Nanobody substitutions against 3-oxoadipate enol-lactonase 2

The binder covers a surface made mostly of loops on 3-oxoadipate enol-lactonase 2 from Desulfosporosinus acididurans. The patch includes a glycine-rich turn, a stretch mixing charged and hydrophobic side chains, and a nearby leucine and arginine. The binder is a 118-residue nanobody (VHH).

Target sequence: MPTVKVEDITMYYEFHGEKNANSLVIIPGLGTDLTVYKEIINQLSEEFKVLAFDNRGSGRTDKPDIIYTIEMMANDTAKLIRAVGVNRGNILGISLGGRIALGSLL

Starting nanobody sequence: QVQLQESGGGLVQAGGSLRLSCAASAALSDLGYVGWYRQAPGKERAAAAAAYYNGITRAADSVKGRFTISRDNAKNTVYLQMNSLKPEDTAVYYCAAERILDAGPLYWGQGTQVTVSS

Folding the sequences together gives this model.
Amino acid sequence: MPTVKVEDITMYYEFHGEKNANSLVIIPGLGTDLTVYKEIINQLSEEFKVLAFDNRGSGRTDKPDIIYTIEMMANDTAKLIRAVGVNRGNILGISLGGRIALGSLL
Amino acid sequence: QVQLQESGGGLVQAGGSLRLSCAASAALSDLGYVGWYRQAPGKERAAAAAAYYNGITRAADSVKGRFTISRDNAKNTVYLQMNSLKPEDTAVYYCAAERILDAGPLYWGQGTQVTVSS
Repeated sequence: MPTVKVEDITMYYEFHGEKNANSLVIIPGLGTDLTVYKEIINQLSEEFKVLAFDNRGSGRTDKPDIIYTIEMMANDTAKLIRAVGVNRGNILGISLGGRIALGSLL
Repeated sequence: QVQLQESGGGLVQAGGSLRLSCAASAALSDLGYVGWYRQAPGKERAAAAAAYYNGITRAADSVKGRFTISRDNAKNTVYLQMNSLKPEDTAVYYCAAERILDAGPLYWGQGTQVTVSS
């Protein structure tokens, strides 16, 4: 299973549309995992190399017994993107994922 | 727009219990995150308990084991069961929520006062 250690957690991620040149990172909302966004991922993977993942506390990513904050998840996201080699790309946030995306750019 | 209305606050002696309710104007299934925050006098608002879309709940270390957050989707209501209350739990308690597929802000209730006397 594609996983990478990011700080205190091991994060689950997937790439879709690996033939495409332009990357797109989809950031899910709190308490959701990438399976909630399967249709959106499939549609976007026709034009983008899509990185999708499970936030801390969700899906196949670790679920530490602490409250998950937007700042914490923005840090997770930034480190995941670097660890899997996405140096340039577009970021699409969904729900709280949009606020995580903004936090990752700062 | 989501409206949240808290109730169930009041005065209670230390060691006692209270149950807070938060009625939502939207179906809870449309909310990806619901939480209880509190603001003690002279302090910043801080998260006390959270419930996530996948059914996982979390609590701050200071209230872990004493406070339990739960959701009743049929009643569009979120609860905070507060047990073994301490004077340090005195605060205004706020309900907060976010829609699951919207990059909008957190929605907030107006708050309910909880006062724990020694």

All structures and binding outcomes here come from computed predictions, not measurements. Residues are numbered sequentially along each chain, without an antibody numbering scheme. Substitutions are always in the binder, and each mutant is compared with the parent sequence, meaning the best design up to that point.

Mutant 1. The substitutions are G to S at position 32 in CDR1 and D to E at position 102 in CDR3. G32 grazes target L30, and the D102 backbone hydrogen-bonds to target S95. Predicted affinity is higher, and this becomes the parent sequence. S32 brushes target L30 and T32, E102 brushes target L96 and G97, and binder Y52 gains packing against target G31. A snugger fit at the glycine-rich turn may help, but neither substitution can be credited alone.

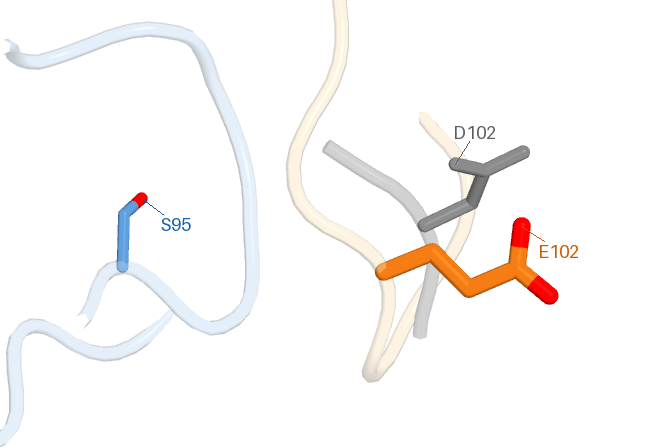
D to E at position 102 near target S95, with the old side chain in gray, the new one in orange and the target in blue. Only one of the repeated predictions is pictured each time, with dashes for its possible hydrogen bonds; only those that persist from model to model count as bonds in the text.

Mutant 2. CDR3 changes from L to F at position 106, where the leucine rests against target I70. Predicted affinity is lower, so leucine stays. The phenylalanine lies against target L96 instead, and binder E98 gains a hydrogen bond to target S95. These contacts apparently do not make up for the lost aliphatic pairing with I70.

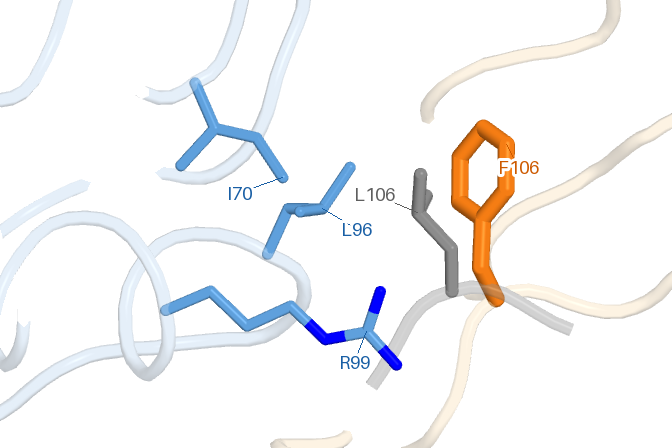
L to F at position 106, with target I70, L96 and R99.

Mutant 3. This mutant carries N to R at position 54 in CDR2. N54 shares a backbone-to-backbone hydrogen bond with target G31 and also bonds to the backbone of target G57. The substitution lowers predicted affinity and is dropped. No reliable binding arrangement emerges, perhaps because a long, charged side chain fits poorly where asparagine sits close to the target's main chain.

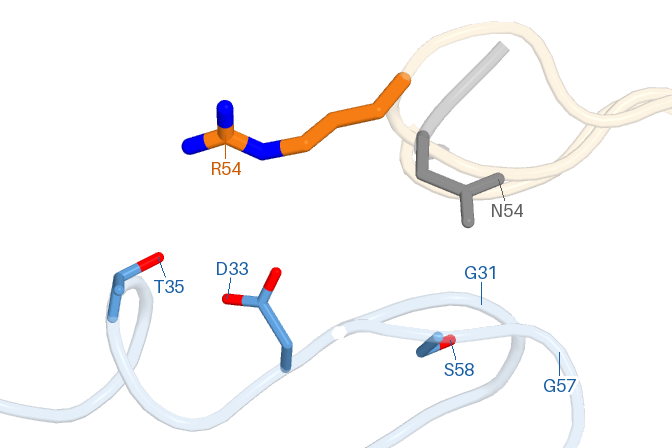
N to R at position 54, with target G31, G57 and S58.

Mutant 4. CDR2 takes Y to R at position 52 and R to K at position 58. Y52 lies against target L30, G31 and Y68 and hydrogen-bonds to the Y68 backbone. R58 runs along target D65 to Y68, forming a salt bridge with D65 and hydrogen bonds to Y68 and the backbone of K63 and P64. Predicted affinity is far lower, and both are discarded. The complex cannot be modelled with confidence. Losing the aromatic ring or arginine's branched set of hydrogen-bond donors could each be responsible.

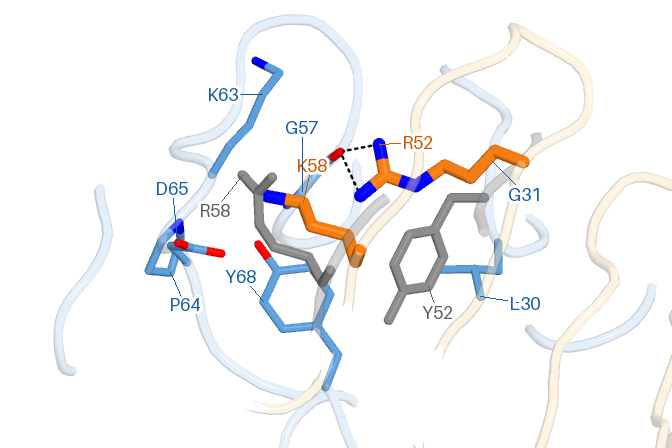
Y to R at position 52 and R to K at position 58, with target L30, G31, D65 and Y68.

Mutant 5. CDR3 takes L to D at position 101 and L to R at position 106. L101 has a main-chain hydrogen bond with the backbone of target L96, while L106 leans on target I70. Together they give higher predicted affinity, and both enter the parent sequence. D101 only skims L96, and R106 puts a positive charge near the equally positive target R99. These contacts do not explain the gain.

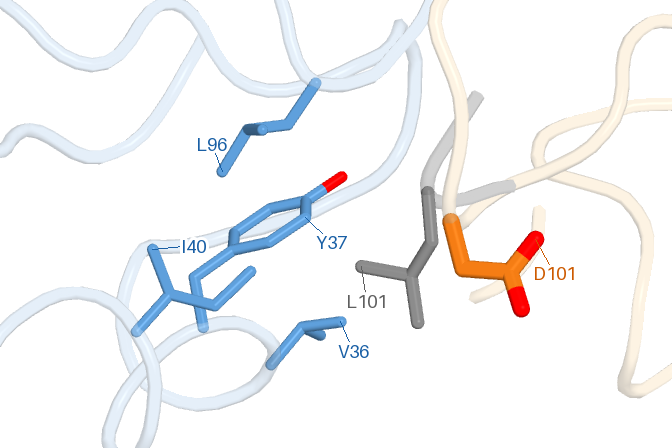
L to D at position 101, with target V36, Y37, I40 and L96.

Mutant 6. The substitution is R to M at position 58, the center of the polar network with target K63 to Y68. Predicted affinity falls, and the parent sequence is unchanged. The binder adopts a different pose, in which M58 touches target D65 and I66. Methionine offers length but neither charge nor side-chain donors, which suggests that arginine's polar bonds help orient the binder.

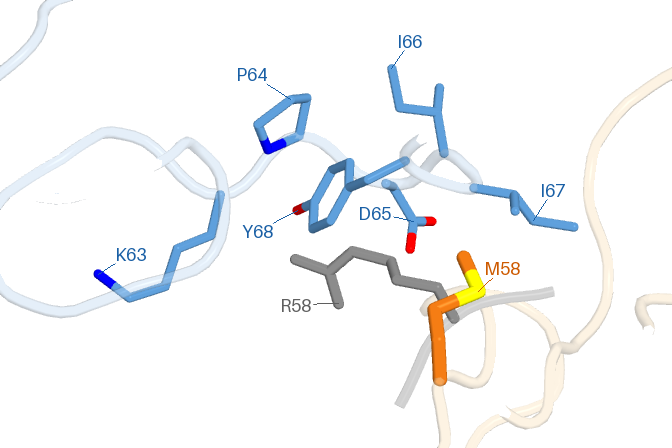
R to M at position 58, with target K63 to Y68.

Mutant 7. CDR3 changes from I to Q at position 100. The isoleucine nestles against target T32 and V36, and its backbone hydrogen-bonds to target Y37. The result is lower predicted affinity, so I100 remains. Glutamine keeps the T32 contact but loses V36, and its backbone bond moves to target S95. Binder Y53 also replaces Y52 against target G31. A branched hydrophobic side chain probably suits this spot better than an amide.

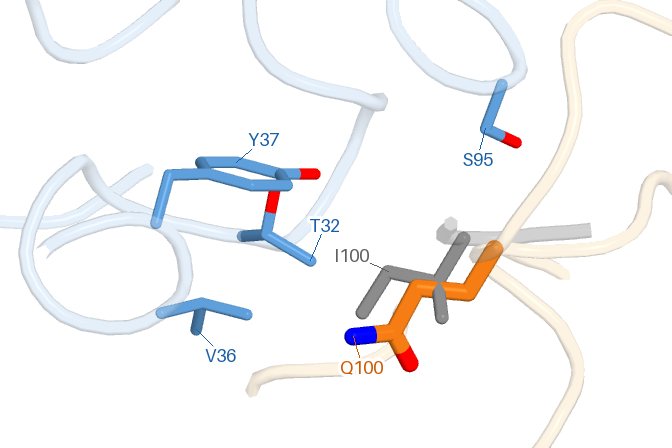
I to Q at position 100, with target T32, V36, Y37 and S95.

Mutant 8. The substitutions are S to T at position 32 in CDR1 and A to Y at position 59 in CDR2. In the current parent sequence, S32 hydrogen-bonds to the backbone of target L30, and A59 lightly touches target I67. Predicted affinity drops steeply, and neither is kept. The binder has no dependable placement. Both substitutions add bulk close to the target, so crowding at either site is plausible.

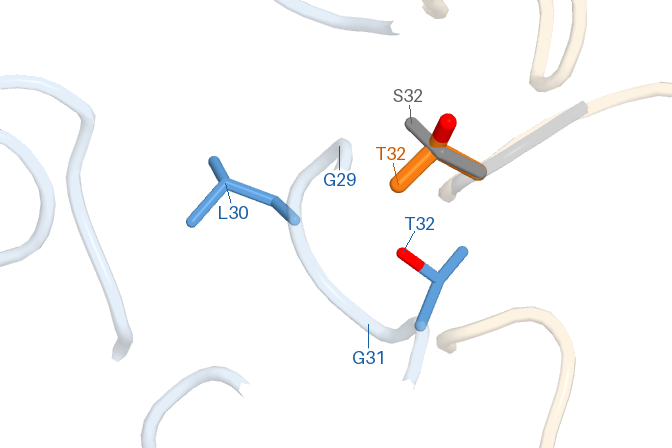
S to T at position 32, overlaid on the parent pose, with target G29 to T32.

Mutant 9. CDR3 changes from R to Q at position 99, where the binder's arginine makes only glancing contact with target G97. Predicted affinity is lower, and the arginine is retained. Q99 has no consistent partner on the target. The backbone bond from binder I100 to target Y37 disappears, as does the close approach of binder R106 to target R99. The arginine may therefore act indirectly, by shaping CDR3.

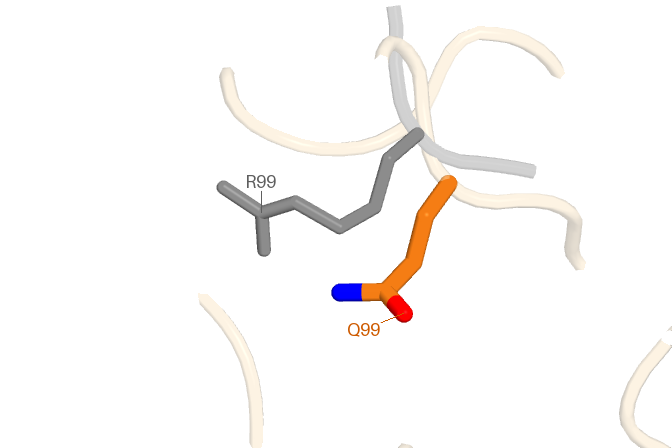
R to Q at position 99, with no target residue near enough to be shown.

Mutant 10. Here the substitution is R to L at position 106, replacing the arginine near target R99 with the original residue. Predicted affinity rises, making this the parent sequence. L106 again meets target I70, binder S32 and E98 settle against target G29, and R58 adds a hydrogen bond to the backbone of target I66. Trading charge repulsion for hydrophobic contact is the likely benefit. This design differs from mutant 1 only by D101, so the aspartate appears to account for the gain in mutant 5.

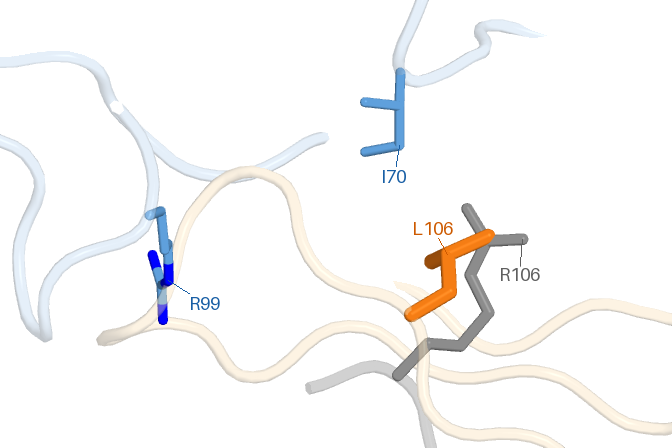
R to L at position 106, with target I70 and R99.

Mutant 11. CDR2 changes from Y to F at position 53, where the ring lies on target T32 and V36. Predicted affinity is far lower, and tyrosine stays. F53 contacts target G31 and T32 but not V36. Binder R58 loses its bond to target I66, and binder E98 leaves target G29. The hydroxyl may help position the ring, although it has no identified hydrogen bond to the target and the contacts do not fully explain so large a loss.

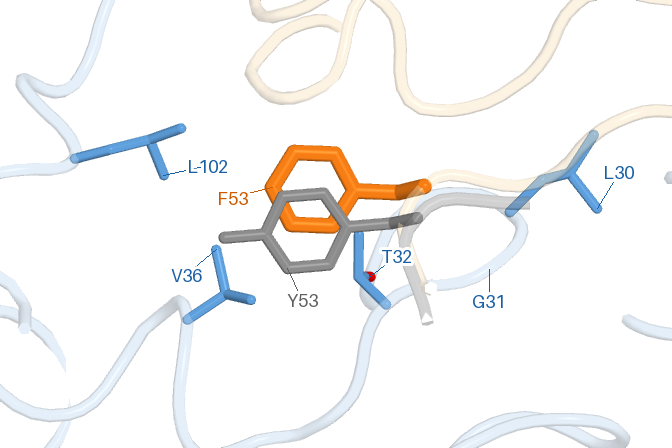
Y to F at position 53, with target G31, T32 and V36.

Mutant 12. The substitutions are I to D at position 56 in CDR2 and E to Q at position 102 in CDR3. I56 rests on target K63, and E102 on target R99. The pair has lower predicted affinity and is set aside. D56 merely grazes target G57, and Q102 has only faint contact with target G97 and R99. Binder R58 loses its backbone partners at target K63 and I66 and its packing on D65. Either a loosened CDR2 or the loss of negative charge beside target R99 could contribute.

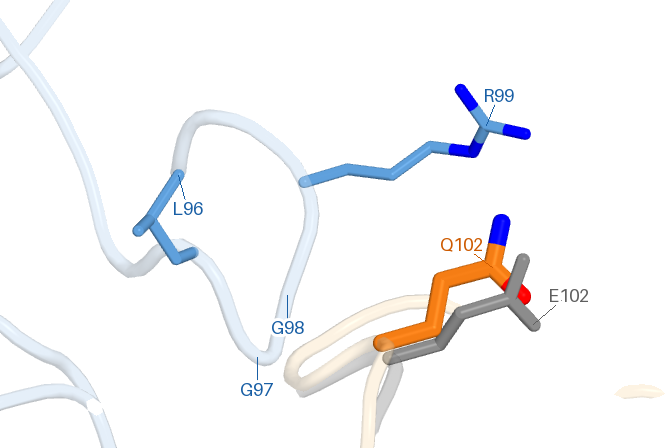
E to Q at position 102, with target L96 to R99.

Mutant 13. This mutant has R to T at position 58, whose arginine now bonds to the backbone of target K63, P64 and I66 as well as to D65 and Y68. Predicted affinity falls sharply, so R58 remains. No convincing complex is predicted. Threonine can form hydrogen bonds, but it is uncharged and probably too short to span this loop.

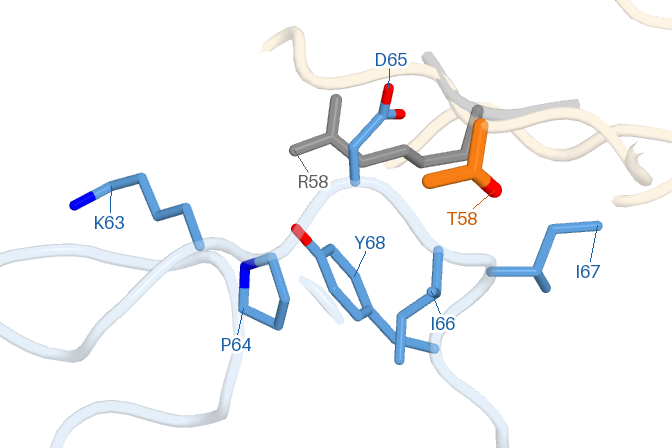
R to T at position 58, overlaid on the parent pose, with target K63 to Y68.

Mutant 14. The substitution R to G at position 58 removes the side chain lying along target K63 to Y68. Predicted affinity is much lower, and the parent sequence stands. The binder's placement is again uncertain. With the methionine and threonine results, this suggests that the site needs both reach and polar bonding.

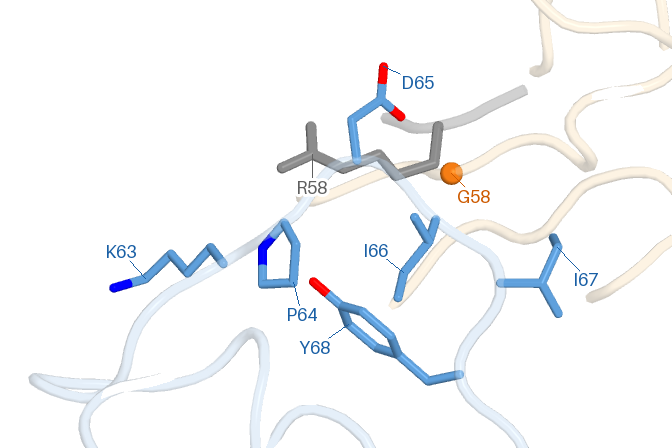
R to G at position 58, with target K63 to Y68.

Mutant 15. CDR2 changes from Y to W at position 53, the residue covering target T32 and V36. This gives far lower predicted affinity and is not carried forward. There is no trustworthy pose to inspect. Since phenylalanine also fares badly, aromatic character alone seems insufficient, and tyrosine's particular shape and hydroxyl may both matter.

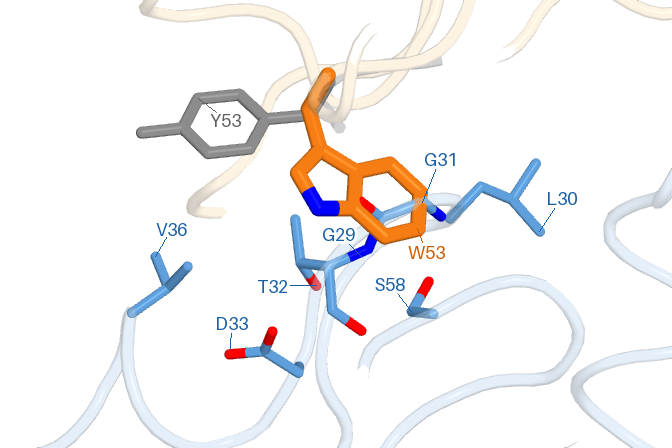
Y to W at position 53, overlaid on the parent pose, with target G31, T32 and V36.

Mutant 16. CDR3 takes P to F at position 105, where the proline has no persistent contact with the target. Predicted affinity is higher, and F105 joins the parent sequence. The phenylalanine has no lasting target contact either. Binder Y53 and N54 gain packing against target G31, while I100 loses its backbone bond to target Y37. Removing proline's backbone constraint may let the loops settle differently, but no direct contact explains the gain.

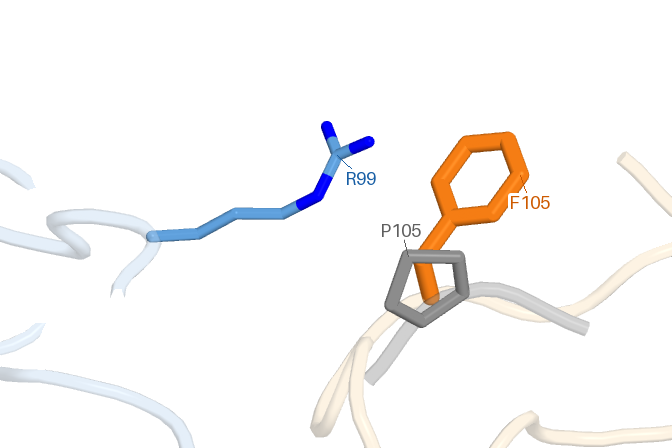
P to F at position 105, with target R99.

Mutant 17. CDR1 changes from Y to W at position 33, where the tyrosine presses against target L30. Predicted affinity is far lower, so the substitution is dropped. The binder shifts to another pose, with W33 against target I67 and T69. The larger indole ring probably cannot fit beside L30 in the original arrangement.

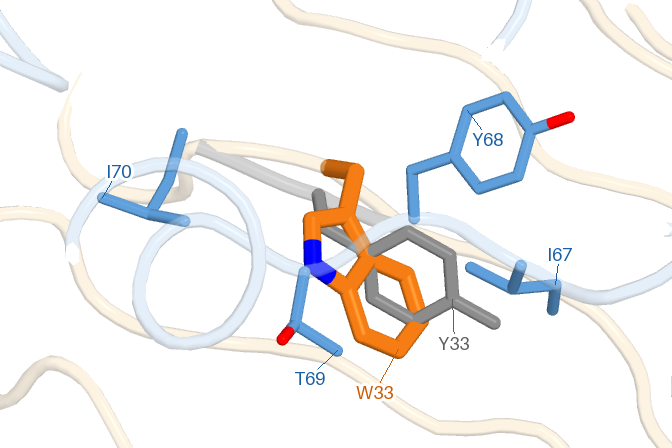
Y to W at position 33, with the parent binder overlaid on the new pose beside target I67 to I70.

Mutant 18. The substitution is Y to M at position 33, again replacing the ring against target L30. Predicted affinity increases, and methionine is kept. M33 preserves the L30 contact. Binder Y53 moves from target G31 to V36, and I100 leaves target T32 to pack against and hydrogen-bond with target Y37. R58 gives up its bond to target I66. A slimmer, flexible hydrophobic side chain may cover L30 while giving neighboring loops room, which also fits the tryptophan result.

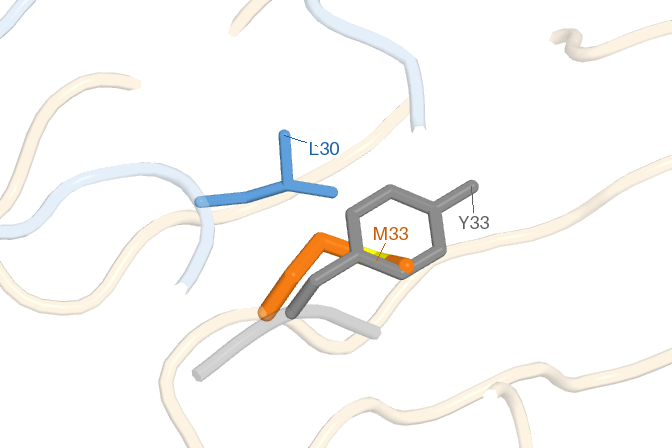
Y to M at position 33, with target L30.

Mutant 18 is the best design overall, with a confidently modelled interface and far higher predicted affinity than the starting nanobody. It carries G to S at position 32, Y to M at position 33, L to D at position 101, D to E at position 102 and P to F at position 105.

Final nanobody sequence: QVQLQESGGGLVQAGGSLRLSCAASAALSDLSMVGWYRQAPGKERAAAAAAYYNGITRAADSVKGRFTISRDNAKNTVYLQMNSLKPEDTAVYYCAAERIDEAGFLYWGQGTQVTVSS

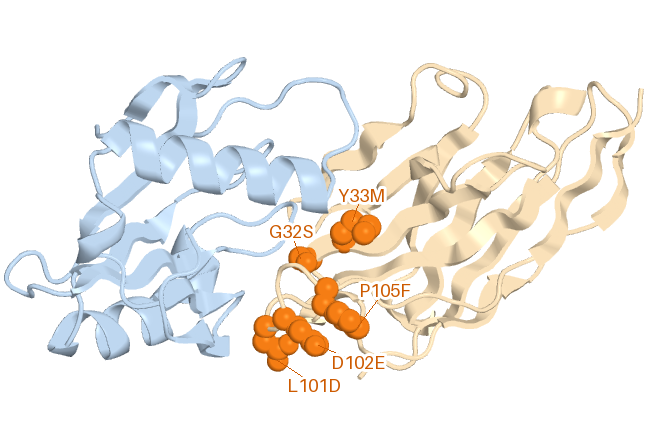
The final complex, with the target in pale blue, the binder in pale orange and the substituted side chains as orange spheres.

Against this target, the predictions favor an interface anchored by CDR2. Binder R58 supplies the reach, charge and hydrogen-bond donors for the target's K63 to Y68 loop, supported by framework K64 at target D65 and framework A47 at target I67. The target's glycine-rich turn suits tyrosine at binder position 53, compact asparagine at 54 and flexible, hydrophobic methionine at 33. Y52 bridges the two loops, though it is never changed alone.

In CDR3, the predictions favor aliphatic side chains at 100 and 106, facing target Y37 and I70. They also prefer arginine at 99, aspartate at 101 and phenylalanine at 105, possibly for their effects on loop shape. S32 and E102 belong to the favored design, but their separate contributions are unresolved. The changes to avoid are shortening or neutralizing R58, swapping the ring at 53, placing tryptophan at 33 or arginine at 54, making 100 polar, and putting an aromatic ring or a positive charge at 106.